Engineer: The target is a nucleotidyltransferase from Actinomycetota: MAARPDLRSIVERNRMEILDLVRRHRGRSIAVFGSVARGEATLDSDIDFLVEFESSTSLLDLVHLEAALAELLGVDVDVVSEGALLDRDAEIRNDAIKL

The starting binder is a nanobody: EVQLVESGGGLVQPGGSLTLSCAASGFSIEDYIMAWYRQAPGKKRELVAGIRIDDRAEYADSVKGRFTISRDNAKNSVYLQMNSLRAEDTAVYYCAALNDYYGSRPSAGYWGQGTLVTVSS

Modelled complex:
Amino acid sequence: MAARPDLRSIVERNRMEILDLVRRHRGRSIAVFGSVARGEATLDSDIDFLVEFESSTSLLDLVHLEAALAELLGVDVDVVSEGALLDRDAEIRNDAIKL
Amino acid sequence: EVQLVESGGGLVQPGGSLTLSCAASGFSIEDYIMAWYRQAPGKKRELVAGIRIDDRAEYADSVKGRFTISRDNAKNSVYLQMNSLRAEDTAVYYCAALNDYYGSRPSAGYWGQGTLVTVSS
Repeated sequence: MAARPDLRSIVERNRMEILDLVRRHRGRSIAVFGSVARGEATLDSDIDFLVEFESSTSLLDLVHLEAALAELLGVDVDVVSEGALLDRDAEIRNDAIKL
Repeated sequence: EVQLVESGGGLVQPGGSLTLSCAASGFSIEDYIMAWYRQAPGKKRELVAGIRIDDRAEYADSVKGRFTISRDNAKNSVYLQMNSLRAEDTAVYYCAALNDYYGSRPSAGYWGQGTLVTVSS
């Protein structure tokens, strides 16, 4: 019986495709954070991604990237622009695992 | 006290129009990106429109050409004019004040409690 998939392994198996999607939507880099990064995610969890965009974030780039990642990975995805983070969000930056 | 209060939702027939309003208190909207999100029953909240500090407006593909976001800094208010409404526009609409865009689960910013728009034939 194959091991049951988890969200971390779903991300790792799709690393190259994720990076391709990020570049196509004018992203410079992508990291996971939240429960997936902490090793606490369940299959009901969303995957939280932190993305640095090349310039000020475009609404369409963010919306299209979020939808494309969800379609690729088959799970719910939340994308957060690095520009959206506040000083109190420093833990997000510290926990983030760059792909 | 920081507050965003949406109003203007209601029942409308397909092809109809509504104007949503969002009144802010306790902070100046001119310092934020102002955005409208919507959430249909059983679906994730989605970003539909945003207006930047320099007044550039942006729209999701599903509403472009039908919706218009605007702001009035003097009245500390944001508006969403919705024309040519369709059944798929039925949702609770939320006003948000943001440092930058994020998807359906922002960690920061100010959010209203939402106003319901129902489009039914």

Where do they meet?

Analyst: The binder's CDR3 runs along the target's Val77–Ser81 strand, near acidic Asp48 and Asp78. CDR2 meets target Thr57 and Leu59, while framework Leu47 covers target Leu59 and Val63. Every structure and outcome here comes from computational prediction, not measurement. Numbering is sequential along each chain.

Engineer: What is the net effect of Tyr59→Met + Arg105→Lys in the binder?

Analyst: A predicted gain in binding, so this becomes the parent, the design to beat. Either residue at binder position 59 only grazes target Leu59 and Leu60. Lysine, like arginine, forms a salt bridge with target Asp48 and rests against Asp78. These similar contacts don't explain the gain.

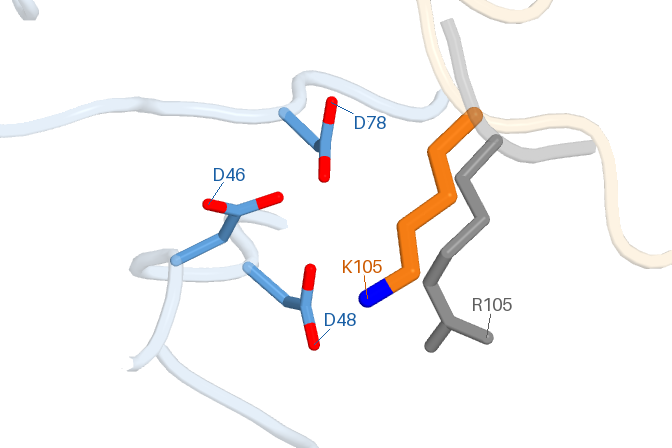
Arg105→Lys near target Asp46, Asp48 and Asp78, with the old side chain gray, the new orange and target residues blue. In every panel, a dashed line is a polar contact in that particular model; only those that persist from model to model count as bonds in the text.

Engineer: What is the expected effect of Asp100→Ala + Lys105→Leu?

Analyst: It is expected to diminish binding greatly, with no reliable placement of the nanobody. Asp100 hydrogen-bonds to target Thr57 and Ser81, and Lys105 pairs with target Asp48. Nonpolar side chains can do neither, which may explain the loss.

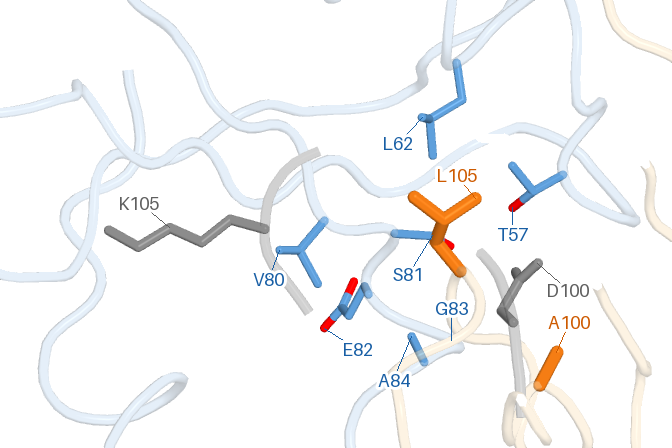
Asp100→Ala + Lys105→Leu overlaid on the parent's pose, near target Thr57, Val80 and Ser81.

Engineer: Is Arg56→Glu + Tyr102→Lys predicted to improve on the parent?

Analyst: No, it is a large step backward, and its position is uncertain. Arg56 only brushes target Ser56, whereas Tyr102 lies against target Val80 and Ala84. That nonpolar patch may disfavor lysine's charge, though either substitution could be responsible.

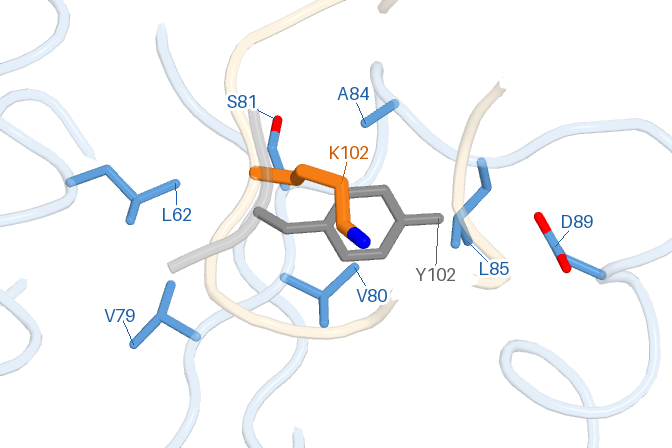
Tyr102→Lys near target Val80 and Ala84.

Engineer: What is the net result of Glu58→Arg + Ser104→Lys?

Analyst: A large predicted loss, without a dependable bound structure. Glu58 hydrogen-bonds to the target's Leu59 backbone, and Ser104 to target Asp78 and, through its own backbone, Glu66. Two long, positive side chains probably disrupt that arrangement.

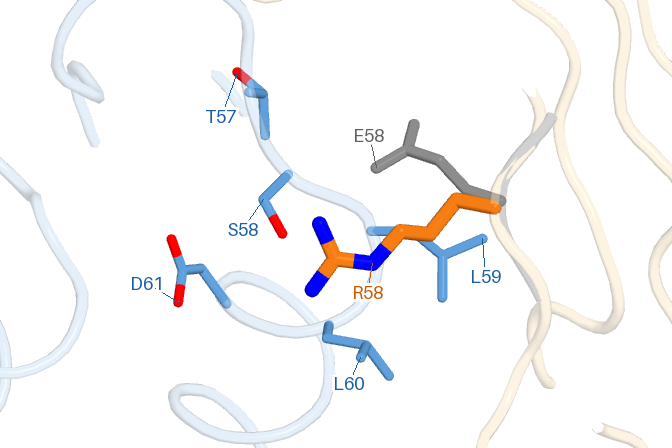
Glu58→Arg overlaid on the parent's pose, near target Ser58, Leu59 and Leu60.

Engineer: What should I expect from Arg52→Gln + Arg56→Thr?

Analyst: Much weaker predicted binding. Arg52's hydrogen bond to the target's Thr57 backbone disappears, and neither new residue keeps a consistent contact. Binder Tyr101 and Ser104 also lose bonds to target Ser81 and Glu66, suggesting the disturbance reaches CDR3.

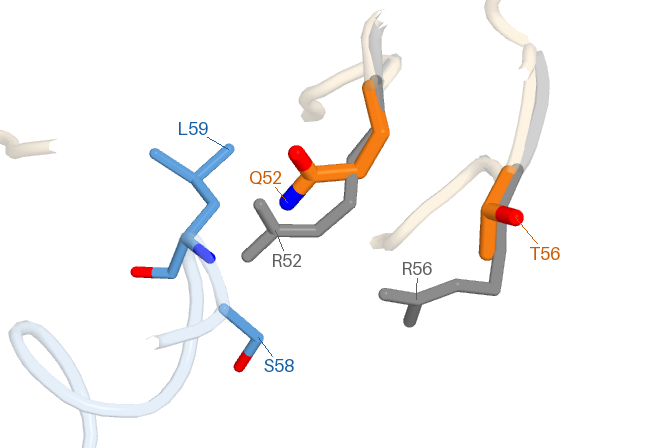
Arg52→Gln + Arg56→Thr near target Ser58 and Leu59, with the parent overlaid on the new pose.

Engineer: Is Glu58→Met + Ser104→Met an improvement?

Analyst: No, a major predicted setback, leaving the binding mode unresolved. Methionine likely cannot replace the side-chain hydrogen bonds to the target's Leu59 backbone and Asp78.

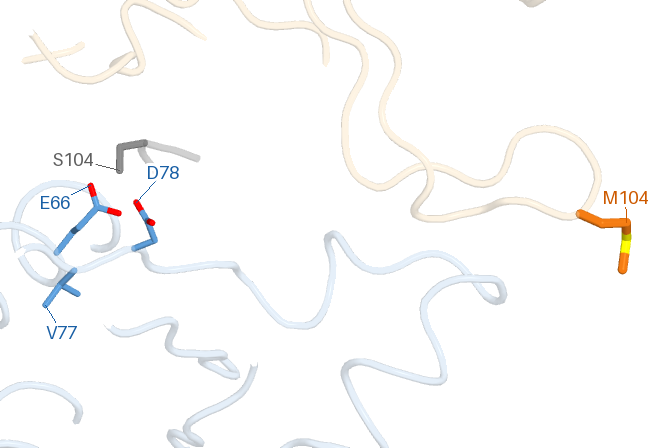
Ser104→Met overlaid on the parent's pose, near target Glu66, Val77 and Asp78.

Engineer: What is the net effect of Tyr102→Ile + Ala108→Trp?

Analyst: A predicted gain, and both substitutions join the parent. Ala108 hardly reaches target Asp89, but tryptophan hydrogen-bonds to it and nestles against target Phe33, Val80, Leu85 and Ile92. Ile102 touches target Val80 and Ala84 more lightly than tyrosine, and binder Ser104 loses its bond to target Glu66. Covering the hydrophobic patch plausibly outweighs those losses, although this trial doesn't isolate tryptophan.

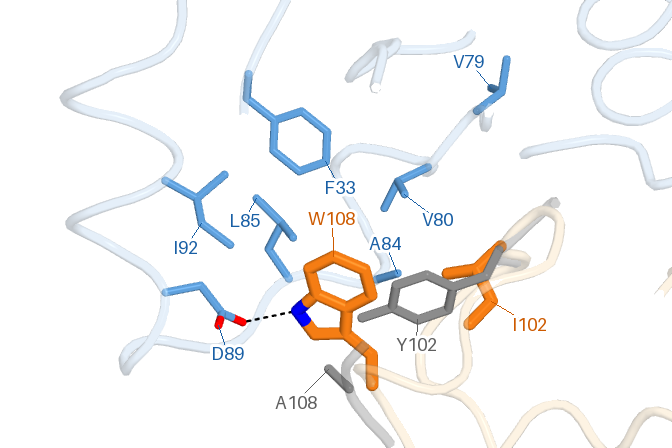
Tyr102→Ile + Ala108→Trp near target Phe33, Val80, Leu85, Asp89 and Ile92.

Engineer: How is Asp100→Glu + Tyr101→Arg expected to affect binding?

Analyst: It should diminish it sharply, and no trustworthy pose emerges. Tyr101 lies along target Thr57, Ser58 and Leu59, a surface that may suit a ring better than a charge. Glutamate keeps Asp100's charge but may overreach target Thr57 and Ser81.

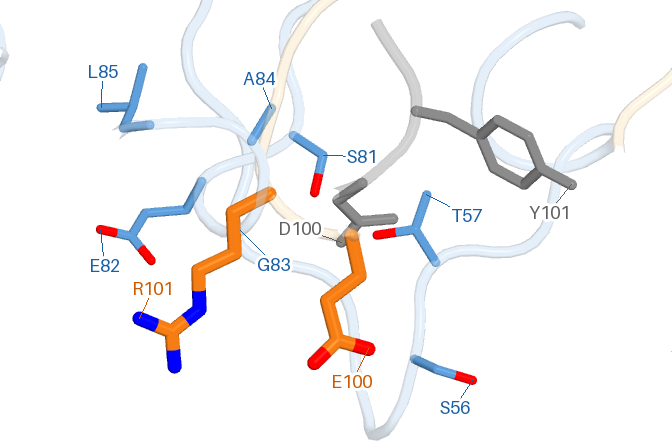
Asp100→Glu + Tyr101→Arg overlaid on the parent's pose, near target Thr57, Ser81 and Ala84.

Engineer: Does Arg52→Phe + Tyr101→Asn beat the parent?

Analyst: No, it is predicted to be far worse. Phe52 trades a hydrogen bond for packing against target Thr57 through Leu59, while Asn101 loses the tyrosine's hold there. The nanobody shifts, and binder Asp61 and Asp100 lose bonds to target His64 and Thr57. The new ring apparently cannot compensate.

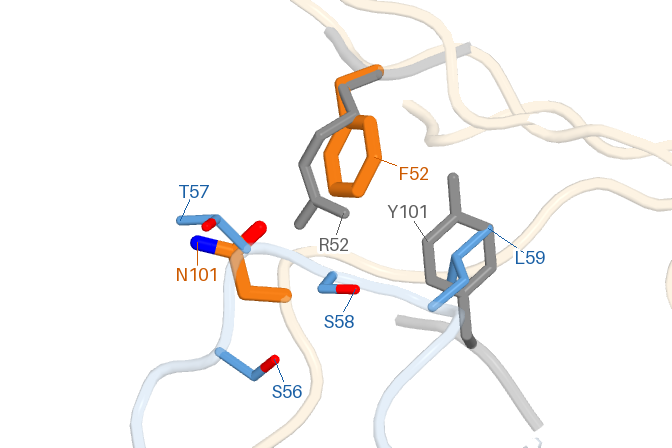
Arg52→Phe + Tyr101→Asn near target Thr57 through Leu59, with the parent overlaid on the new pose.

Engineer: On balance, what does Glu58→Leu + Trp108→Lys do?

Analyst: It brings a heavy predicted loss, with no settled placement. Leucine cannot accept Glu58's hydrogen bond from the target backbone, and lysine seems a poor substitute for a broad ring against target Phe33, Leu85 and Ile92.

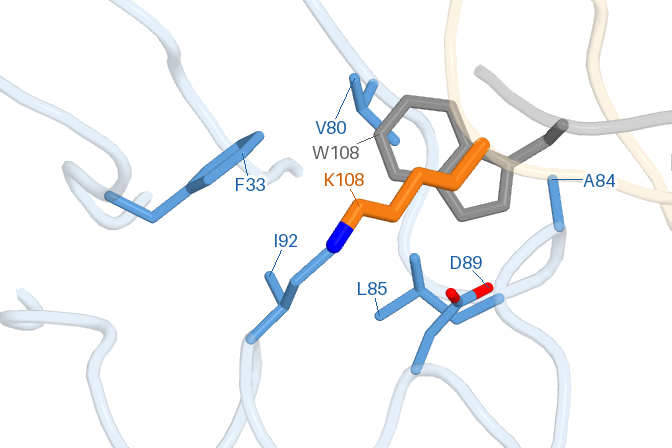
Trp108→Lys near target Phe33, Leu85, Asp89 and Ile92.

Engineer: What is expected of Asp100→Asn + Lys105→Ala?

Analyst: Greatly diminished binding is expected, and the geometry is unclear. In the current parent, Lys105 bridges to both target Asp46 and Asp48, which alanine cannot do. Asparagine preserves Asp100's size but may alter its hydrogen bonding.

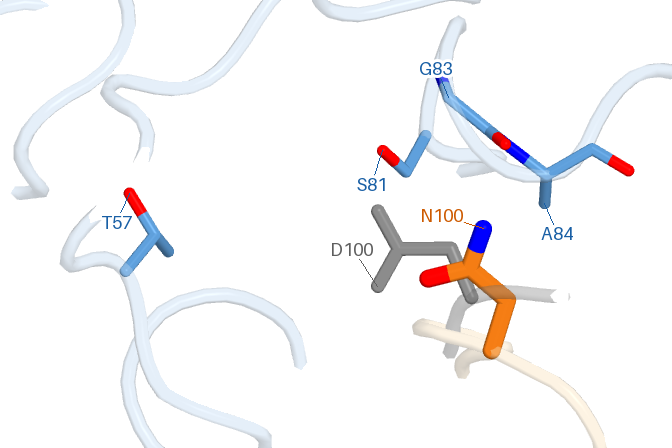
Asp100→Asn near target Thr57 and Ser81.

Engineer: Is Tyr101→Leu + Ser104→Arg a step forward?

Analyst: No, a large predicted step backward. Leu101 keeps the tyrosine's packing partners and adds target Phe53 and Leu62, while Arg104 forms salt bridges with target Glu66 and Asp78. However, binder Lys44, Asp61 and Asp100 lose hydrogen bonds to target Val77, His64 and Thr57. The local additions may compromise the wider fit.

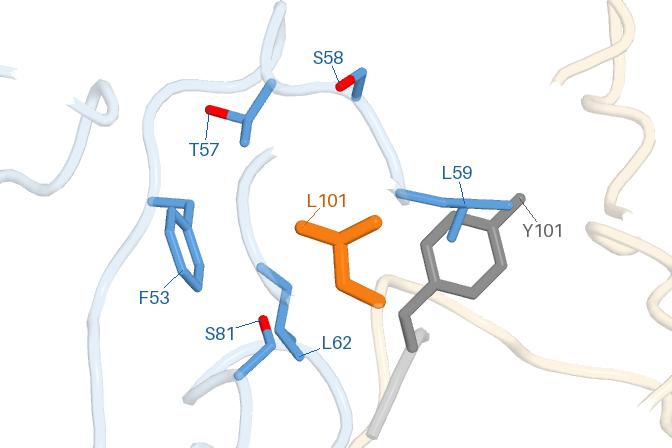
Tyr101→Leu near target Phe53, Thr57, Leu59 and Leu62.

Engineer: What is the net change with Glu58→Asp + Tyr101→Ser?

Analyst: A steep predicted loss, with no convincing complex. Both side chains shrink: aspartate may fall short of the target's Leu59 backbone, and serine probably cannot cover target Thr57 through Leu59.

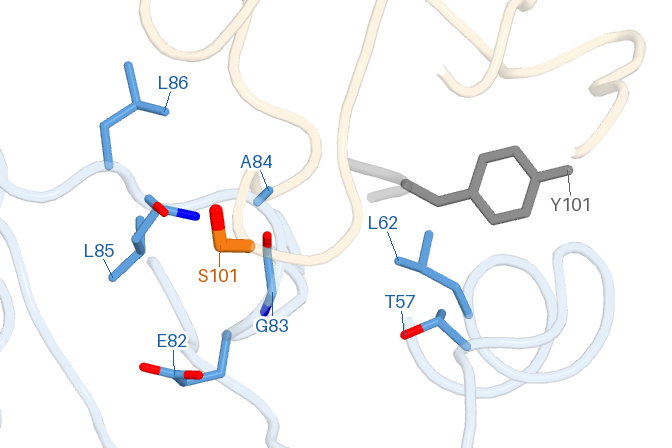
Tyr101→Ser overlaid on the parent's pose, near target Thr57, Leu62 and Ala84.

Engineer: What effect should Glu58→His + Ser104→Asn have?

Analyst: It is expected to weaken binding severely, leaving the pose in doubt. Both replacements are polar, so polarity alone seems insufficient to reproduce the bonds to the target's Leu59 backbone and Asp78.

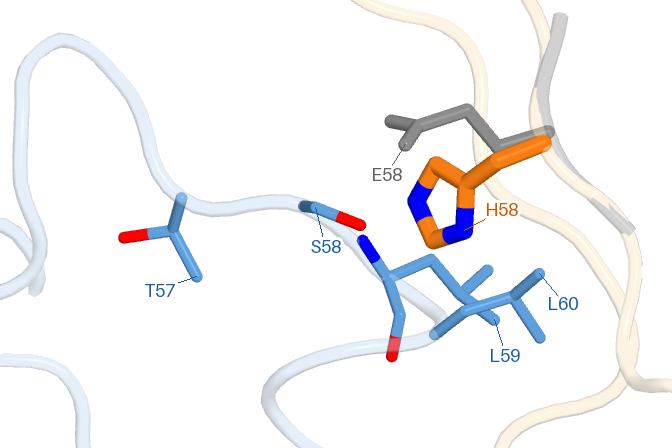
Glu58→His overlaid on the parent's pose, near target Ser58 and Leu59.

Engineer: Does Lys105→Thr + Trp108→Asn improve on the parent?

Analyst: No, a predicted step backward. Thr105 hydrogen-bonds to target Asp78 but gives up the salt bridges. Asn108 still bonds to target Asp89 and touches Leu86, yet leaves the patch around Phe33. The remaining polar contacts may cushion the loss.

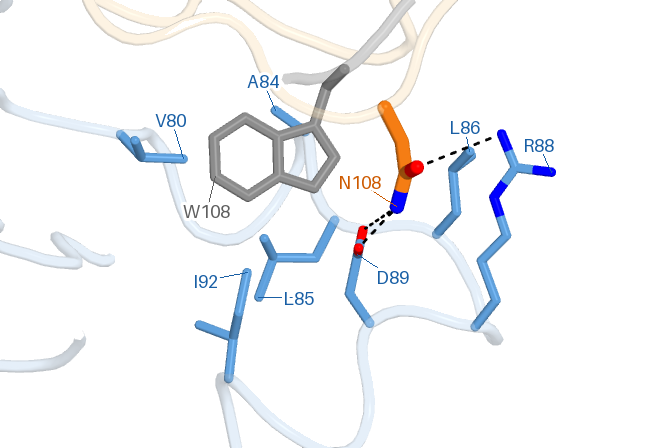
Trp108→Asn near target Leu85, Leu86 and Asp89.

Engineer: What is the net effect of Asn99→Arg + Asp100→Ser?

Analyst: A large predicted loss. Arg99 sits closer than asparagine against target Ala84 and Leu86 and bonds to the Leu85 backbone. Ser100 keeps the bond to target Ser81 but not Thr57, and binder Asp61 and Trp108 lose their hydrogen bonds, probably outweighing arginine's additions.

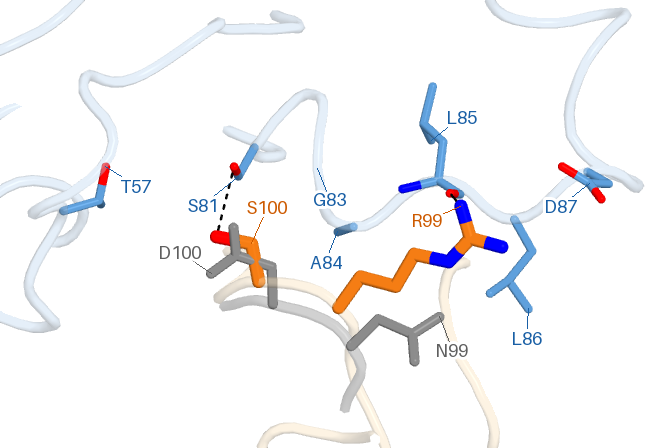
Asn99→Arg + Asp100→Ser near target Thr57, Ser81, Ala84 and Leu86.

Engineer: What is the expectation for Glu58→Asp + Lys105→Arg?

Analyst: Much poorer predicted binding. Asp58 still touches target Leu59 but misses its backbone, consistent with insufficient reach. Arg105 pairs with target Asp48 but not Asp46, and binder Ser104 loses its backbone bond to target Asp78. Conserving charge doesn't guarantee the same geometry.

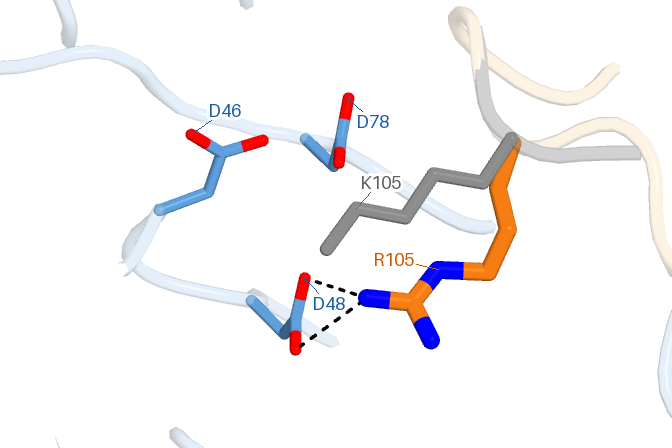
Lys105→Arg near target Asp46, Asp48 and Asp78.

Engineer: Is Gly50→Glu + Arg52→Lys predicted to be better?

Analyst: No, far worse, and it cannot be placed reliably. Gly50 skims target Leu59, where glutamate may crowd a nonpolar surface. Lysine may also miss Arg52's bond to the target's Thr57 backbone.

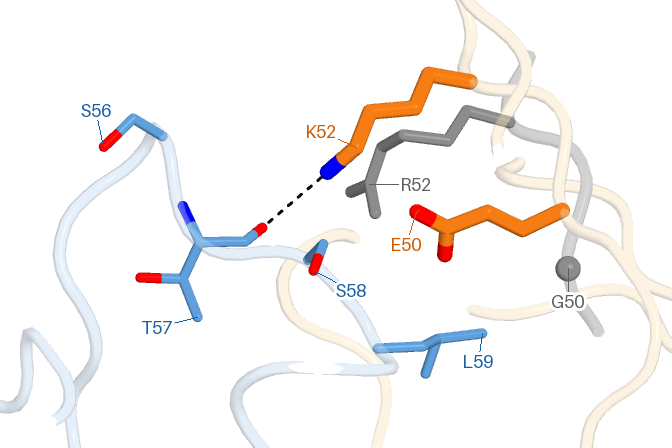
Gly50→Glu + Arg52→Lys near target Thr57 and Leu59.

Engineer: What does Tyr101→Val + Ser107→Tyr do overall?

Analyst: It gives a large predicted loss. Val101 retains target Thr57 and the backbone bond to Ser81 but releases Ser58 and Leu59, and binder Asp61 and Asp100 lose bonds to target His64 and Thr57. Neither residue at binder position 107 makes lasting contact, so valine is the likelier cause.

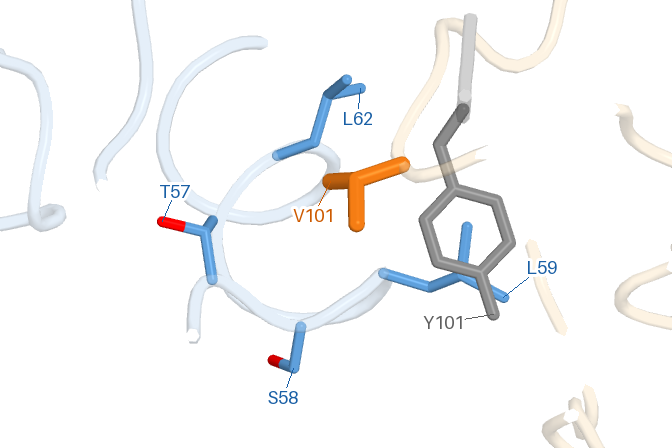
Tyr101→Val near target Thr57, Ser58 and Leu59.

Engineer: Which design ranks highest?

Analyst: The one carrying Tyr59→Met + Tyr102→Ile + Arg105→Lys + Ala108→Trp, with a confidently modelled interface and far better predicted binding than the start: EVQLVESGGGLVQPGGSLTLSCAASGFSIEDYIMAWYRQAPGKKRELVAGIRIDDRAEMADSVKGRFTISRDNAKNSVYLQMNSLRAEDTAVYYCAALNDYIGSKPSWGYWGQGTLVTVSS

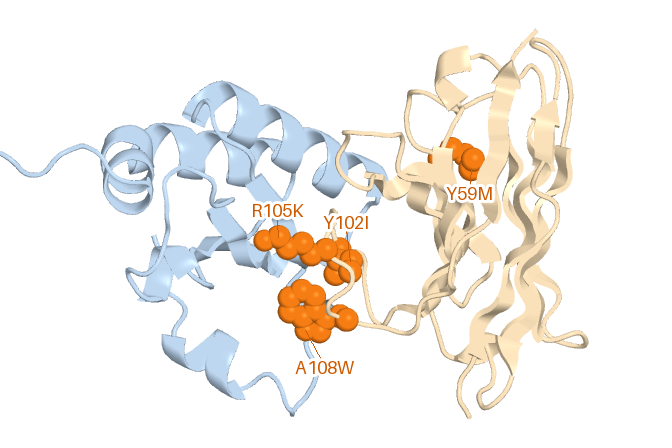
The final complex, target pale blue and binder pale orange, with changed side chains as orange spheres.

Engineer: What does this target want from a binder?

Analyst: The predictions favor a CDR3 whose backbone bonds to the target strand through Tyr101, Gly103 and Ser104. Along that loop, they favor short, acidic Asp100 for target Thr57 and Ser81, aromatic Tyr101 over target Thr57 through Leu59, small, polar Ser104 beside target Asp78, positive Lys105 for target Asp46 and Asp48, and bulky Trp108 on the target's hydrophobic Phe33 patch.

In CDR2, they favor Arg52 and Glu58 reaching the target backbone, supported by framework Lys44, Leu47 and Asp61. They disfavor shortening Glu58, enlarging Ser104, removing the rings at 101 and 108, or buying new contacts at the cost of the hydrogen bonds to target Thr57 and His64. Because the substitutions come in pairs, each single-position preference remains an inference.